# Substitutions in an antibody Fv modelled against a DUF3489 protein

Target, a DUF3489 domain-containing protein from Hyphomicrobiales: MPKFTRHQSKTKSLSRKSGGPSLTKTDGLLKLLARPGGATIDELAKAAGWQLHSVRGFLAGHVRKKLGLSLSSEKAPGSDRRYSIK

Starting Fv (chains H: and L:, each numbered sequentially; unprefixed residues are the target's): VH: QVQLVQSGAEVKKPGASVKVSCKASGYTSTVYKMHWVRQAPGQGLEWMGETDAILNKITYNEKFKGKATMTRDTSTSTAYMELSSLRSEDTAVYYCTIVYLSYGYEQYWGQGTLVTVSS VL: DIVMTQTPLSLSVTPGQPASISCRSSQSFVNSNGNTFLEWYLQKPGQSPKLLIYKVSNRASGVPDRFSGSGSGTGFTLKISRVEAEDVGVYYCFQSGLSSATFGGGTKLEIK

Computed backbone of the complex, before any changes:
């Protein structure tokens, strides 16, 4: 049951009751994926403060499986692979 | 807690237009999908269209292309649906509903807006 | 457009007995990622609809485990293992995830 607790005390910087990534992190990652050109794994990891494997899990689990969004990637010569949703 | 509050009931004459509003409160996410759904008196639910805020894409049910216009104002967290050239068969309760994508499948419904079209 | 056909149109059930509602689509609507966006809604008298089941078989938050969904391809089923008085209303299936979305015609559940 995904929900946020609305009564946050000053002892917490973010809600910890949800157990999944915070709303602002998930919202931010989806926006990066939706922008023209998408994002690299490193950009997503930096934005979320996650390890690379957690970003890959998010793309496969949350984006593709849970949300069902069309995830694609492209790799230009000399550049890192960029992921995007459409 | 998320709430969707729709504008009040409207009575219109054939040929007029109506603009229904749907204001979201309680969450700050701008990453969502919204559907507009109507229900004529005593009838089932009819999907009118979808706004995908993450992809910035609007999809209309073909039946309502040219009749319905969906817009939104992200600064006020308010979505709008305008119906033009109203006819008596447009008499219905109009609902908005949101799925917040940042949470997966958390869905919320507005209370509905009755639009009555009569001469 | 994909047509969603629900059967039966109405259902009268003794409390405590099971109920089963079918929804059939005119064609498959599995998306390119293999997801089937089939939802079930309950509209209780005088209320807005509420989501019961999403993506065929996942219960929405707060939905009792006596509700279950199943199906694949073009045929889908909502089951209520033990009907309670609060389950009265109209049930709708709903498909999305391709170019358009469609509600089924509804199934009215009553207590007898």
């Amino acid at each position: 049951m995904p929900k946020f607790t609305r009564h946050q005390s000053k002892t917490k910087s973010l809600s910890r009751k949800s157990g999944g990534p915070s709303l602002t992190k998930t919202d931010g990652l989806l926006k990066l994926l939706a922008r023209p050109g998408g994002a690299t794994i490193d950009e997503l990891a930096k934005a979320a403060g996650w390890q690379l494997h957690s970003v890959r899990g998010f793309l496969a689990g949350h984006v593709r499986k849970k949300l069902g969004l069309s995830l694609s990637s492209e790799k230009a010569p000399g550049s890192d692979r960029r992921y995007s949703i459409k | 807690q998320v709430q969707l509050v729709q504008s009040g009931a409207e009575v219109k004459k054939p040929g007029a237009s109506v603009k229904v509003s749907c204001k979201a409160s309680g969450y700050t996410s701008t990453v969502y999908k919204m559907h507009w759904v109507r229900q004529a008196p005593g009838q089932g639910l009819e999907w009118m269209g979808e706004t995908d805020a993450i992809l910035n894409k609007i999809t209309y049910n073909e039946k309502f292309k040219g009749k319905a216009t969906m817009t939104r104002d992200t600064s006020t967290s308010t979505a709008y649906m305008e119906l033009s050239s109203l006819r008596s068969e447009d008499t219905a309760v109009y609902y908005c509903t949101i799925v917040y994508l940042s949470y997966g499948y958390e869905q919320y419904w507005g209370q509905g807006t009755l639009v009555t079209v009569s001469s | 457009d994909i047509v969603m056909t629900q059967t039966p149109l109405s259902l009268s059930v003794t409390p405590g007995q099971p109920a089963s509602i079918s929804c059939r689509s005119s064609q498959s609507f599995v998306n390119s990622n293999g997801n089937t966006f089939l939802e079930w809604y309950l509209q209780k008298p005088g209320q807005s609809p509420k989501l019961l089941i999403y993506k065929v078989s996942n219960r929405a938050s707060g939905v009792p485990d006596r509700f279950s969904g199943s199906g694949s391809g073009t045929g889908f089923t909502l089951k209520i293992s033990r009907v309670e008085a609060e389950d009265v209303g109209v049930y709708y299936c709903f498909q999305s995830g391709l170019s358009s979305a469609t509600f089924g015609g509804g199934t009215k559940l009553e207590i007898k």

All structures here are predicted, and every verdict on binding is computed from them rather than measured.

## Round 1: H:I54L

This substitution scores above the starting design and gives the new parent. The start has no reliable pose, whereas H:L54 in CDR-H2 now rests against L30, K31, A34 and I85. Leucine branches farther from the backbone than isoleucine, which may suit this largely nonpolar patch.

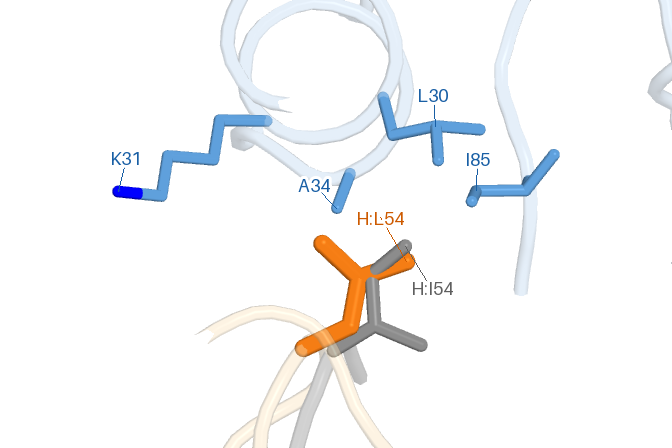
H:I54L beside L30, K31, A34 and I85, with the old side chain gray, the new one orange and target residues blue. Throughout, dashed lines are the polar contacts of just the one model drawn; the discussion ignores those that don't recur across predictions.

## Round 2: H:K33R + H:G104P + L:F29L

The modelled interface improves greatly, and all three substitutions carry forward. In CDR-H1, H:K33 only grazes L69, while arginine hydrogen-bonds to the L67 backbone. In CDR-H3, proline turns glycine's marginal contact with H62, K66 and L67 into packing and may stiffen the loop. Position L:29 makes no lasting contact either way. The pose shifts, adding a hydrogen bond from H:S102 to T24, and no single substitution can take the credit.

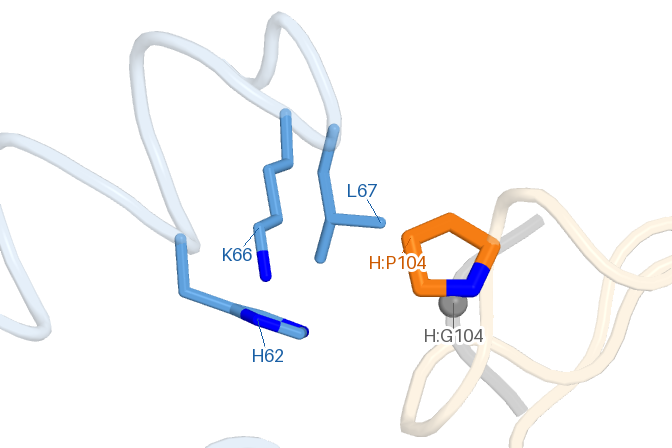
H:G104P with H62, K66 and L67.

## Round 3: H:R33K + H:L54Y + L:K55E

This variant scores far below the parent and has no dependable pose. It replaces H:R33 and CDR-L2's L:K55, which hydrogen-bond to the backbones of L67 and K65. Glutamate cannot donate such a bond, and tyrosine may crowd the patch that H:L54 occupies.

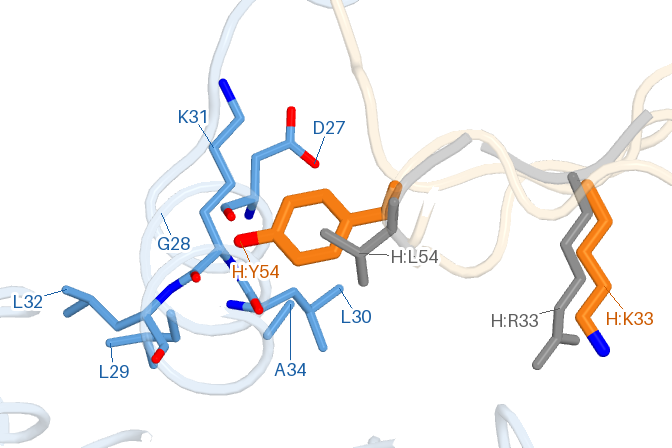
H:L54Y + H:R33K laid onto the parent's pose, near target residues D27 through L32 and A34.

## Round 4: H:L54I + H:S102K + L:N33D

The modelled interface deteriorates sharply, leaving the pose uncertain. Isoleucine undoes round 1. Lysine replaces a small serine that hydrogen-bonds to T24 and D27, and may be too long for that space. Aspartate in CDR-L1 could in principle pair with R64, the hydrogen-bond partner of L:N33, but does not rescue the combination.

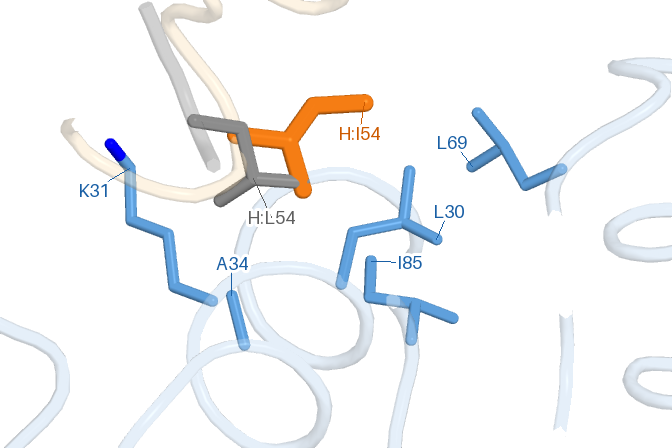
H:L54I with L30, K31, A34, L69 and I85.

## Round 5: H:Y27D + H:L101R + H:Y103W

The result falls far below the parent, with no reliable placement. H:Y27 lies against S22 and hydrogen-bonds to D27, so an aspartate there could face a like charge. Arginine puts a charge where H:L101 meets nonpolar L67, and tryptophan enlarges the ring resting on T24. Any of these could contribute.

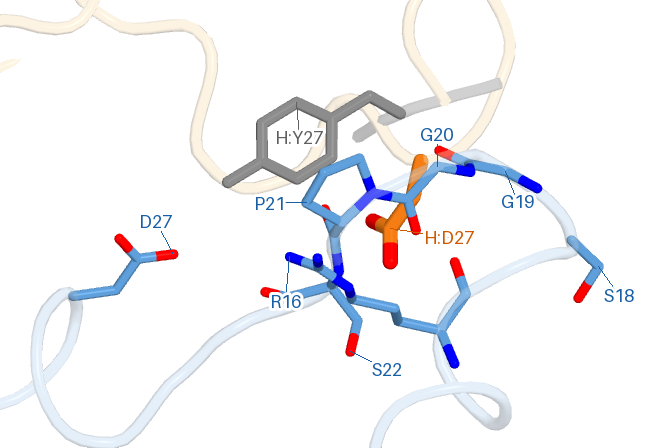
H:Y27D laid onto the parent's pose, near R16, S22 and D27.

## Round 6: H:R33I + H:D52L + H:P104T

Here the modelled interface deteriorates severely, and no trustworthy pose emerges. Isoleucine cannot make arginine's hydrogen bond to L67, and threonine lacks the ring that proline sets against H62, K66 and L67. H:D52, in CDR-H2, has no persistent contact to lose.

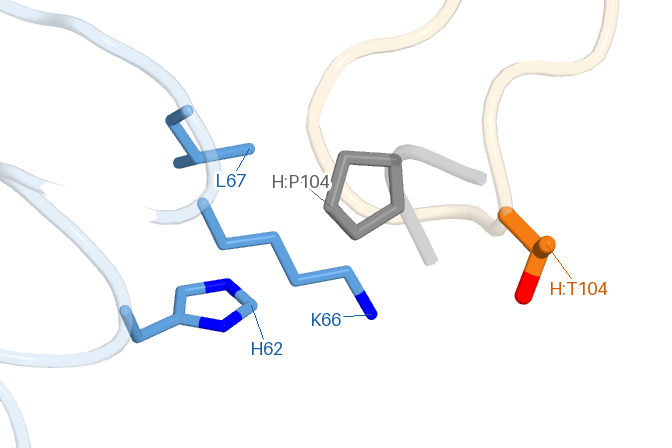
H:P104T with H62, K66 and L67.

## Round 7: H:V31I

This lone substitution scores far below the parent. Like valine, isoleucine in CDR-H1 packs against D27, L30 and K31, but the pose shifts and H:Y103 picks up contacts with R6. The contacts do not explain the drop; possibly the extra carbon disturbs a close fit against the helix.

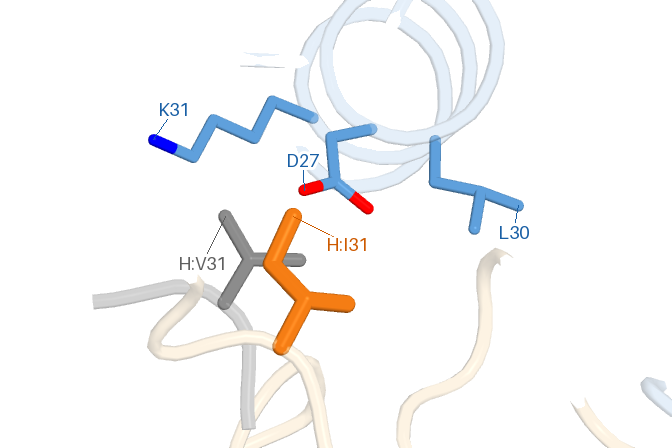
H:V31I with D27, L30 and K31.

## Round 8: H:Y103P + L:N33A + L:T36S

A large deterioration follows, and the variant cannot be placed with confidence. Proline removes the aromatic ring from T24 and constrains the CDR-H3 backbone, while alanine cannot keep the hydrogen bond from L:N33 to R64. L:T36 has no regular target partner.

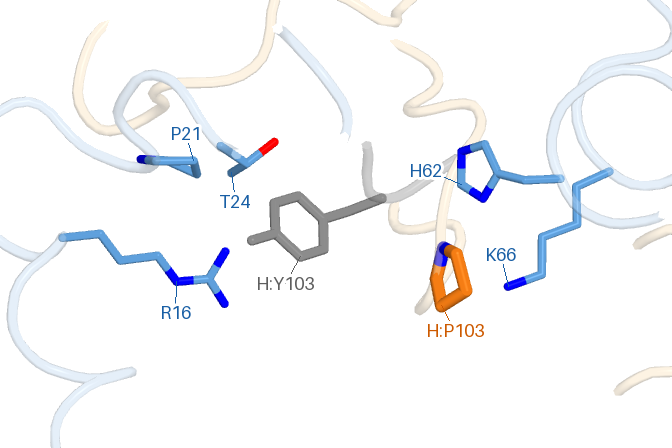
H:Y103P laid onto the parent's pose, near R16, P21, T24, H62 and K66.

## Round 9: H:Y27K + H:L55A + H:Y103F

The variant scores below the parent. Lysine keeps neither of tyrosine's contacts with S22 and D27, and alanine in CDR-H2 loses leucine's packing on I85 and K86, presumably for lack of reach. H:F103 merely brushes L23 instead of resting on T24. The shifted pose also costs H:R33 its bond to L67 and H:S102 its bond to T24.

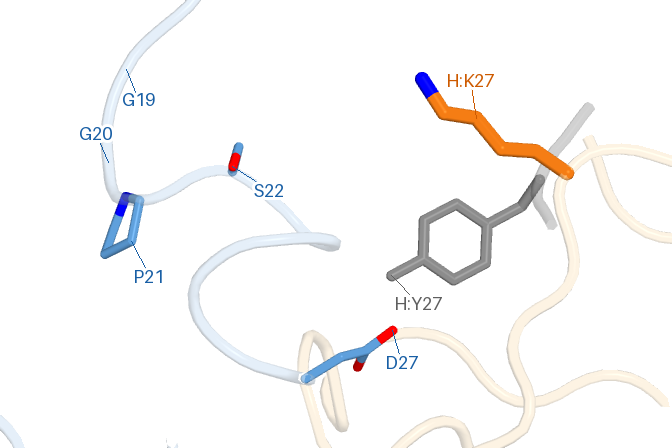
H:Y27K near G19, G20, P21, S22 and D27.

## Round 10: H:D52L + L:N31D + L:L98H

The modelled interface improves, and this variant becomes the parent. H:L52 just reaches L69, while the light-chain positions, in CDR-L1 and CDR-L3, make no lasting contact before or after. The benefit may be indirect: a shift in pose brings H:L54 onto I85, H:L55 onto A34 and H:L101 onto L30. H:D52L also appears in round 6, a reminder that a combination's outcome is no verdict on each member.

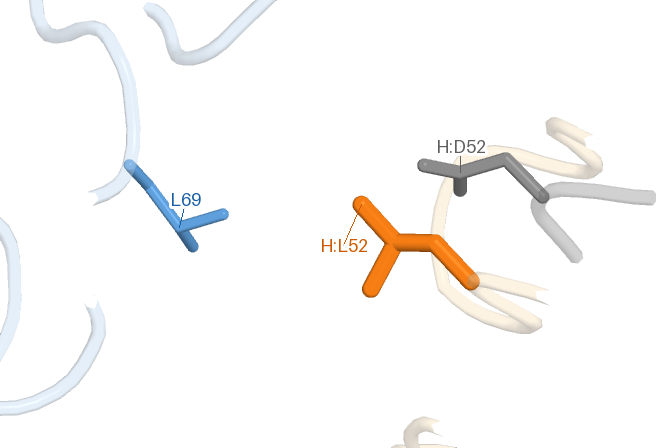
H:D52L beside L69.

## Round 11: H:S102Y + H:Y103F + L:F37Y

These aromatic substitutions score far below the parent. H:Y102 hydrogen-bonds to T26 and D27 but loses serine's hold on T24. H:F103 keeps L14 while trading K12, S13 and T24 for S15 and L23. In CDR-L1, L:Y37 exchanges packing on K66 and G68 for a bond to the G68 backbone. The shift pulls H:V31 off D27 and K31 and breaks the backbone bond between H:T28 and S22, losses that may outweigh the new contacts.

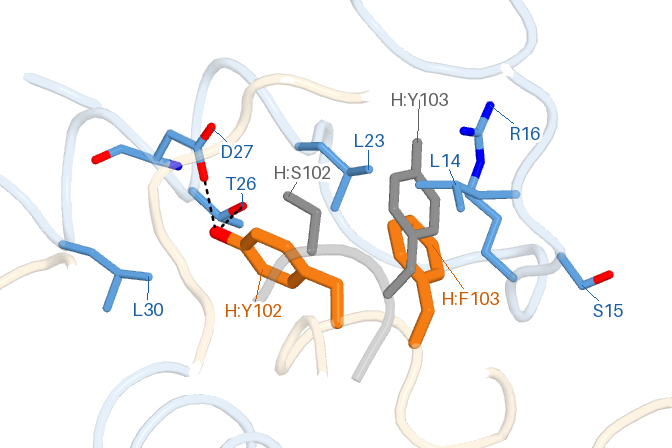
H:S102Y + H:Y103F, with the parent laid onto the new pose, near L14, S15, L23, T26 and D27.

## Round 12: H:S29G + H:S102Y + L:S61E

The modelled interface deteriorates greatly, and the Fv adopts a different pose. Glycine loses the hydrogen bond from H:S29 to D27, and H:Y102 packs on L23 without serine's bonds to T24 and D27. L:E61 in CDR-L2 meets K12, where serine only skims R6. Losing both serines around D27 plausibly removes a polar anchor.

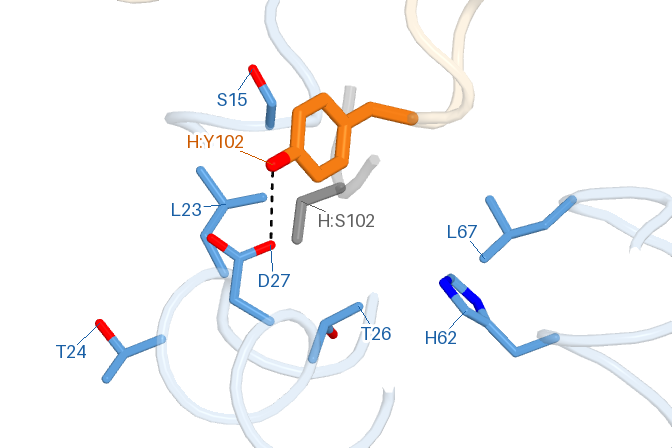
H:S102Y near L23, T24, T26 and D27.

## Round 13: H:T30W + H:L101I + H:Y103Q

This combination lands far below the parent. Tryptophan lies against K31 without threonine's hydrogen bond. H:I101 only grazes L67 and L69, whereas leucine packs on L30 and L67 and bonds to H62 through its backbone. Glutamine retains none of tyrosine's packing on K12, S13, L14 and T24. Both side-chain shape and aromatic surface appear to matter in CDR-H3.

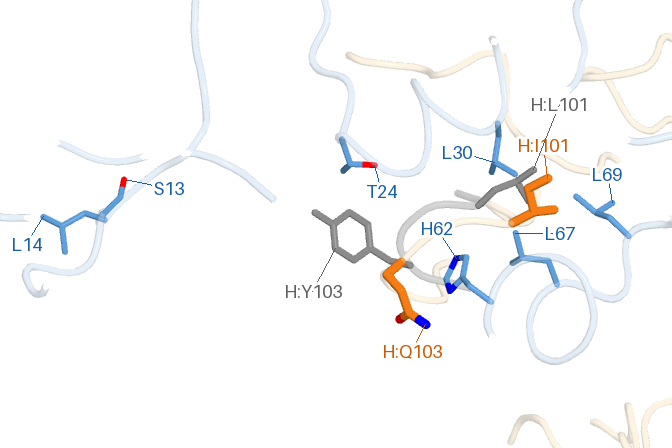
H:Y103Q + H:L101I near S13, L14, T24, L30, H62, L67 and L69.

## Round 14: H:Y27A + H:Y100H + H:Y108F

The modelled interface deteriorates steeply, in a different pose. The parent's three tyrosines all meet L14, though H:Y100 does so only lightly. H:A27 and H:F108 make no stable contact, and H:H100 hydrogen-bonds to D27 instead. The aromatic cluster around L14 may help orient the Fv.

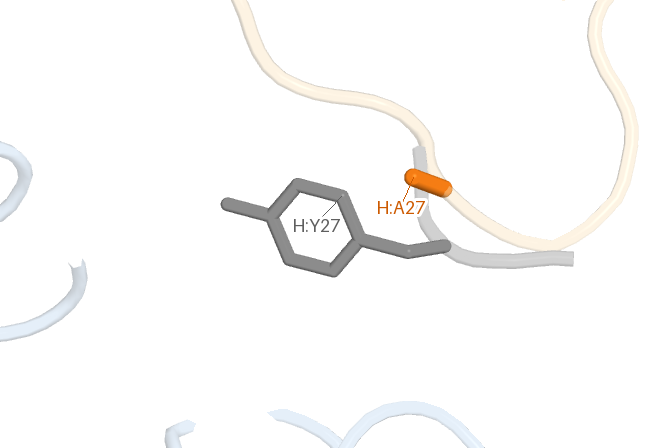
H:Y27A, with the parent laid onto the new pose and no target residue close enough to draw.

## Round 15: H:T30D + H:Y108L + L:S61Y

The design scores below the parent. H:D30 turns the hydrogen bond to K31 into a salt bridge, but H:L108 loses L14, and L:Y61 only skims S9 and S13. The shift also separates H:Y27 from L14, H:T28 from S22 and H:L54 from I85. The charge pair apparently cannot offset these losses.

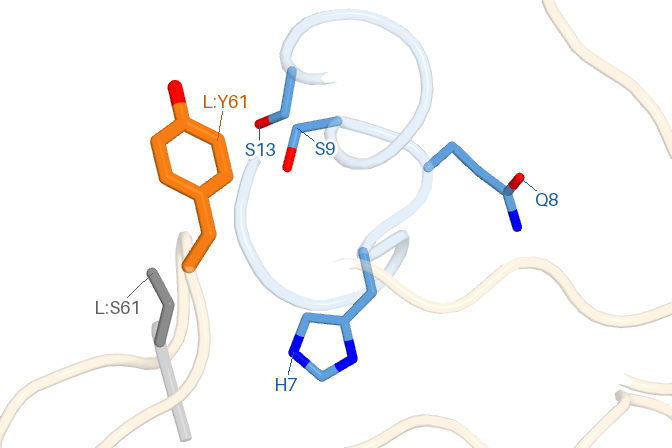
L:S61Y near H7, Q8, S9 and S13.

## Round 16: H:G26W + H:L54F + L:F37V

A large deterioration of the modelled interface results. H:W26 in CDR-H1 finds no partner, where glycine grazes K17. H:F54 keeps L30, A34 and I85 but loses K31, and the smaller L:V37 gives up K66 and G68. The backbone bond from H:T28 to S22 also disappears as the pose moves.

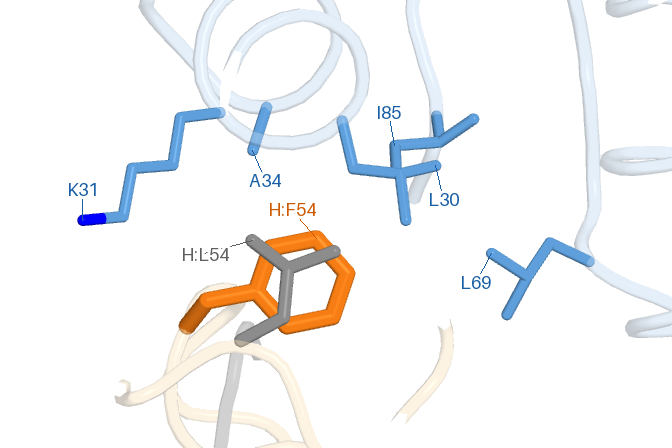
H:L54F with L30, K31, A34, L69 and I85.

## Round 17: H:S29R + H:L55Y + H:Y100R

The variant scores far below the parent and lacks a reliable pose. Arginines replace the serine bonded to D27 and the tyrosine near L14, adding positive charge against an already basic target. Tyrosine may also be too bulky where H:L55 fits against A34, I85 and K86.

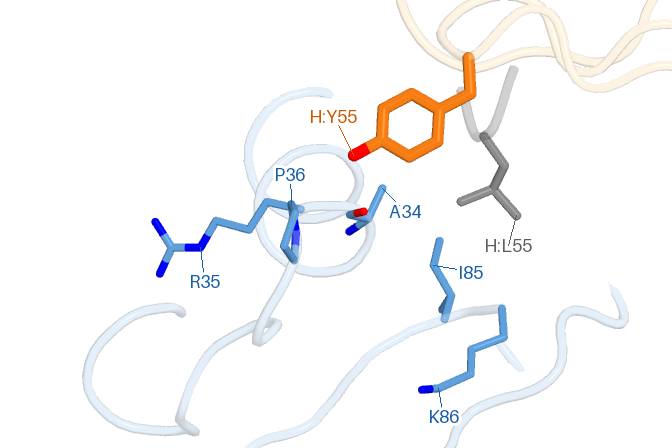
H:L55Y laid onto the parent's pose, near A34, R35, P36, I85 and K86.

## The resulting design

The best design comes from round 10 and scores far above the start, with a confidently predicted interface. It carries H:K33R + H:D52L + H:I54L + H:G104P + L:F29L + L:N31D + L:L98H.

Final sequence: VH: QVQLVQSGAEVKKPGASVKVSCKASGYTSTVYRMHWVRQAPGQGLEWMGETLALLNKITYNEKFKGKATMTRDTSTSTAYMELSSLRSEDTAVYYCTIVYLSYPYEQYWGQGTLVTVSS VL: DIVMTQTPLSLSVTPGQPASISCRSSQSLVDSNGNTFLEWYLQKPGQSPKLLIYKVSNRASGVPDRFSGSGSGTGFTLKISRVEAEDVGVYYCFQSGHSSATFGGGTKLEIK

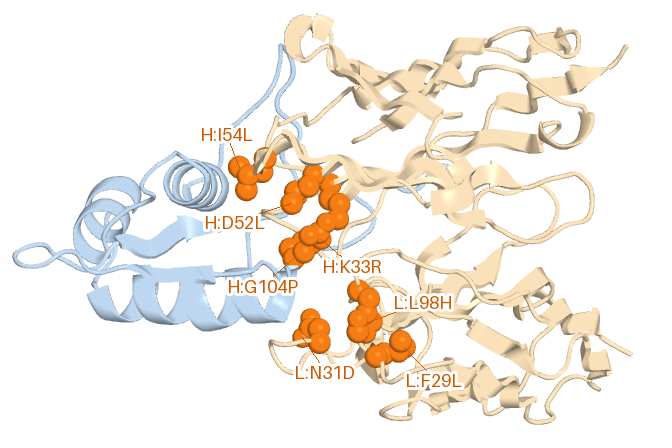
The final complex, with the target pale blue, the Fv pale orange and side chains that differ from the start as orange spheres.

## What the predictions favor

The predictions favor closely fitting nonpolar side chains along the target's helices: H:V31 against D27, L30 and K31, H:L54 and H:L55 around A34 and I85, H:L101 between L30 and L67, and H:P104 against H62, K66 and L67. Small hydroxyl residues supply the polar anchors, with H:S29 and H:S102 at D27 and H:T30 at K31, while H:T28 pairs with the S22 backbone.

Tyrosines at H:27, H:103 and H:108 gather around L14. On the light chain, L:F37 covers K66 and G68, and the hydrogen-bond donors L:N33, L:N35 and L:K55 engage the backbone between R64 and L69.

The models argue against enlarging H:31 or H:102, putting aromatics at H:54 or H:55, and stripping the tyrosines from L14. Only the preferences for H:L54 and H:V31 over isoleucine rest on single substitutions; the others are inferred from combinations and contacts.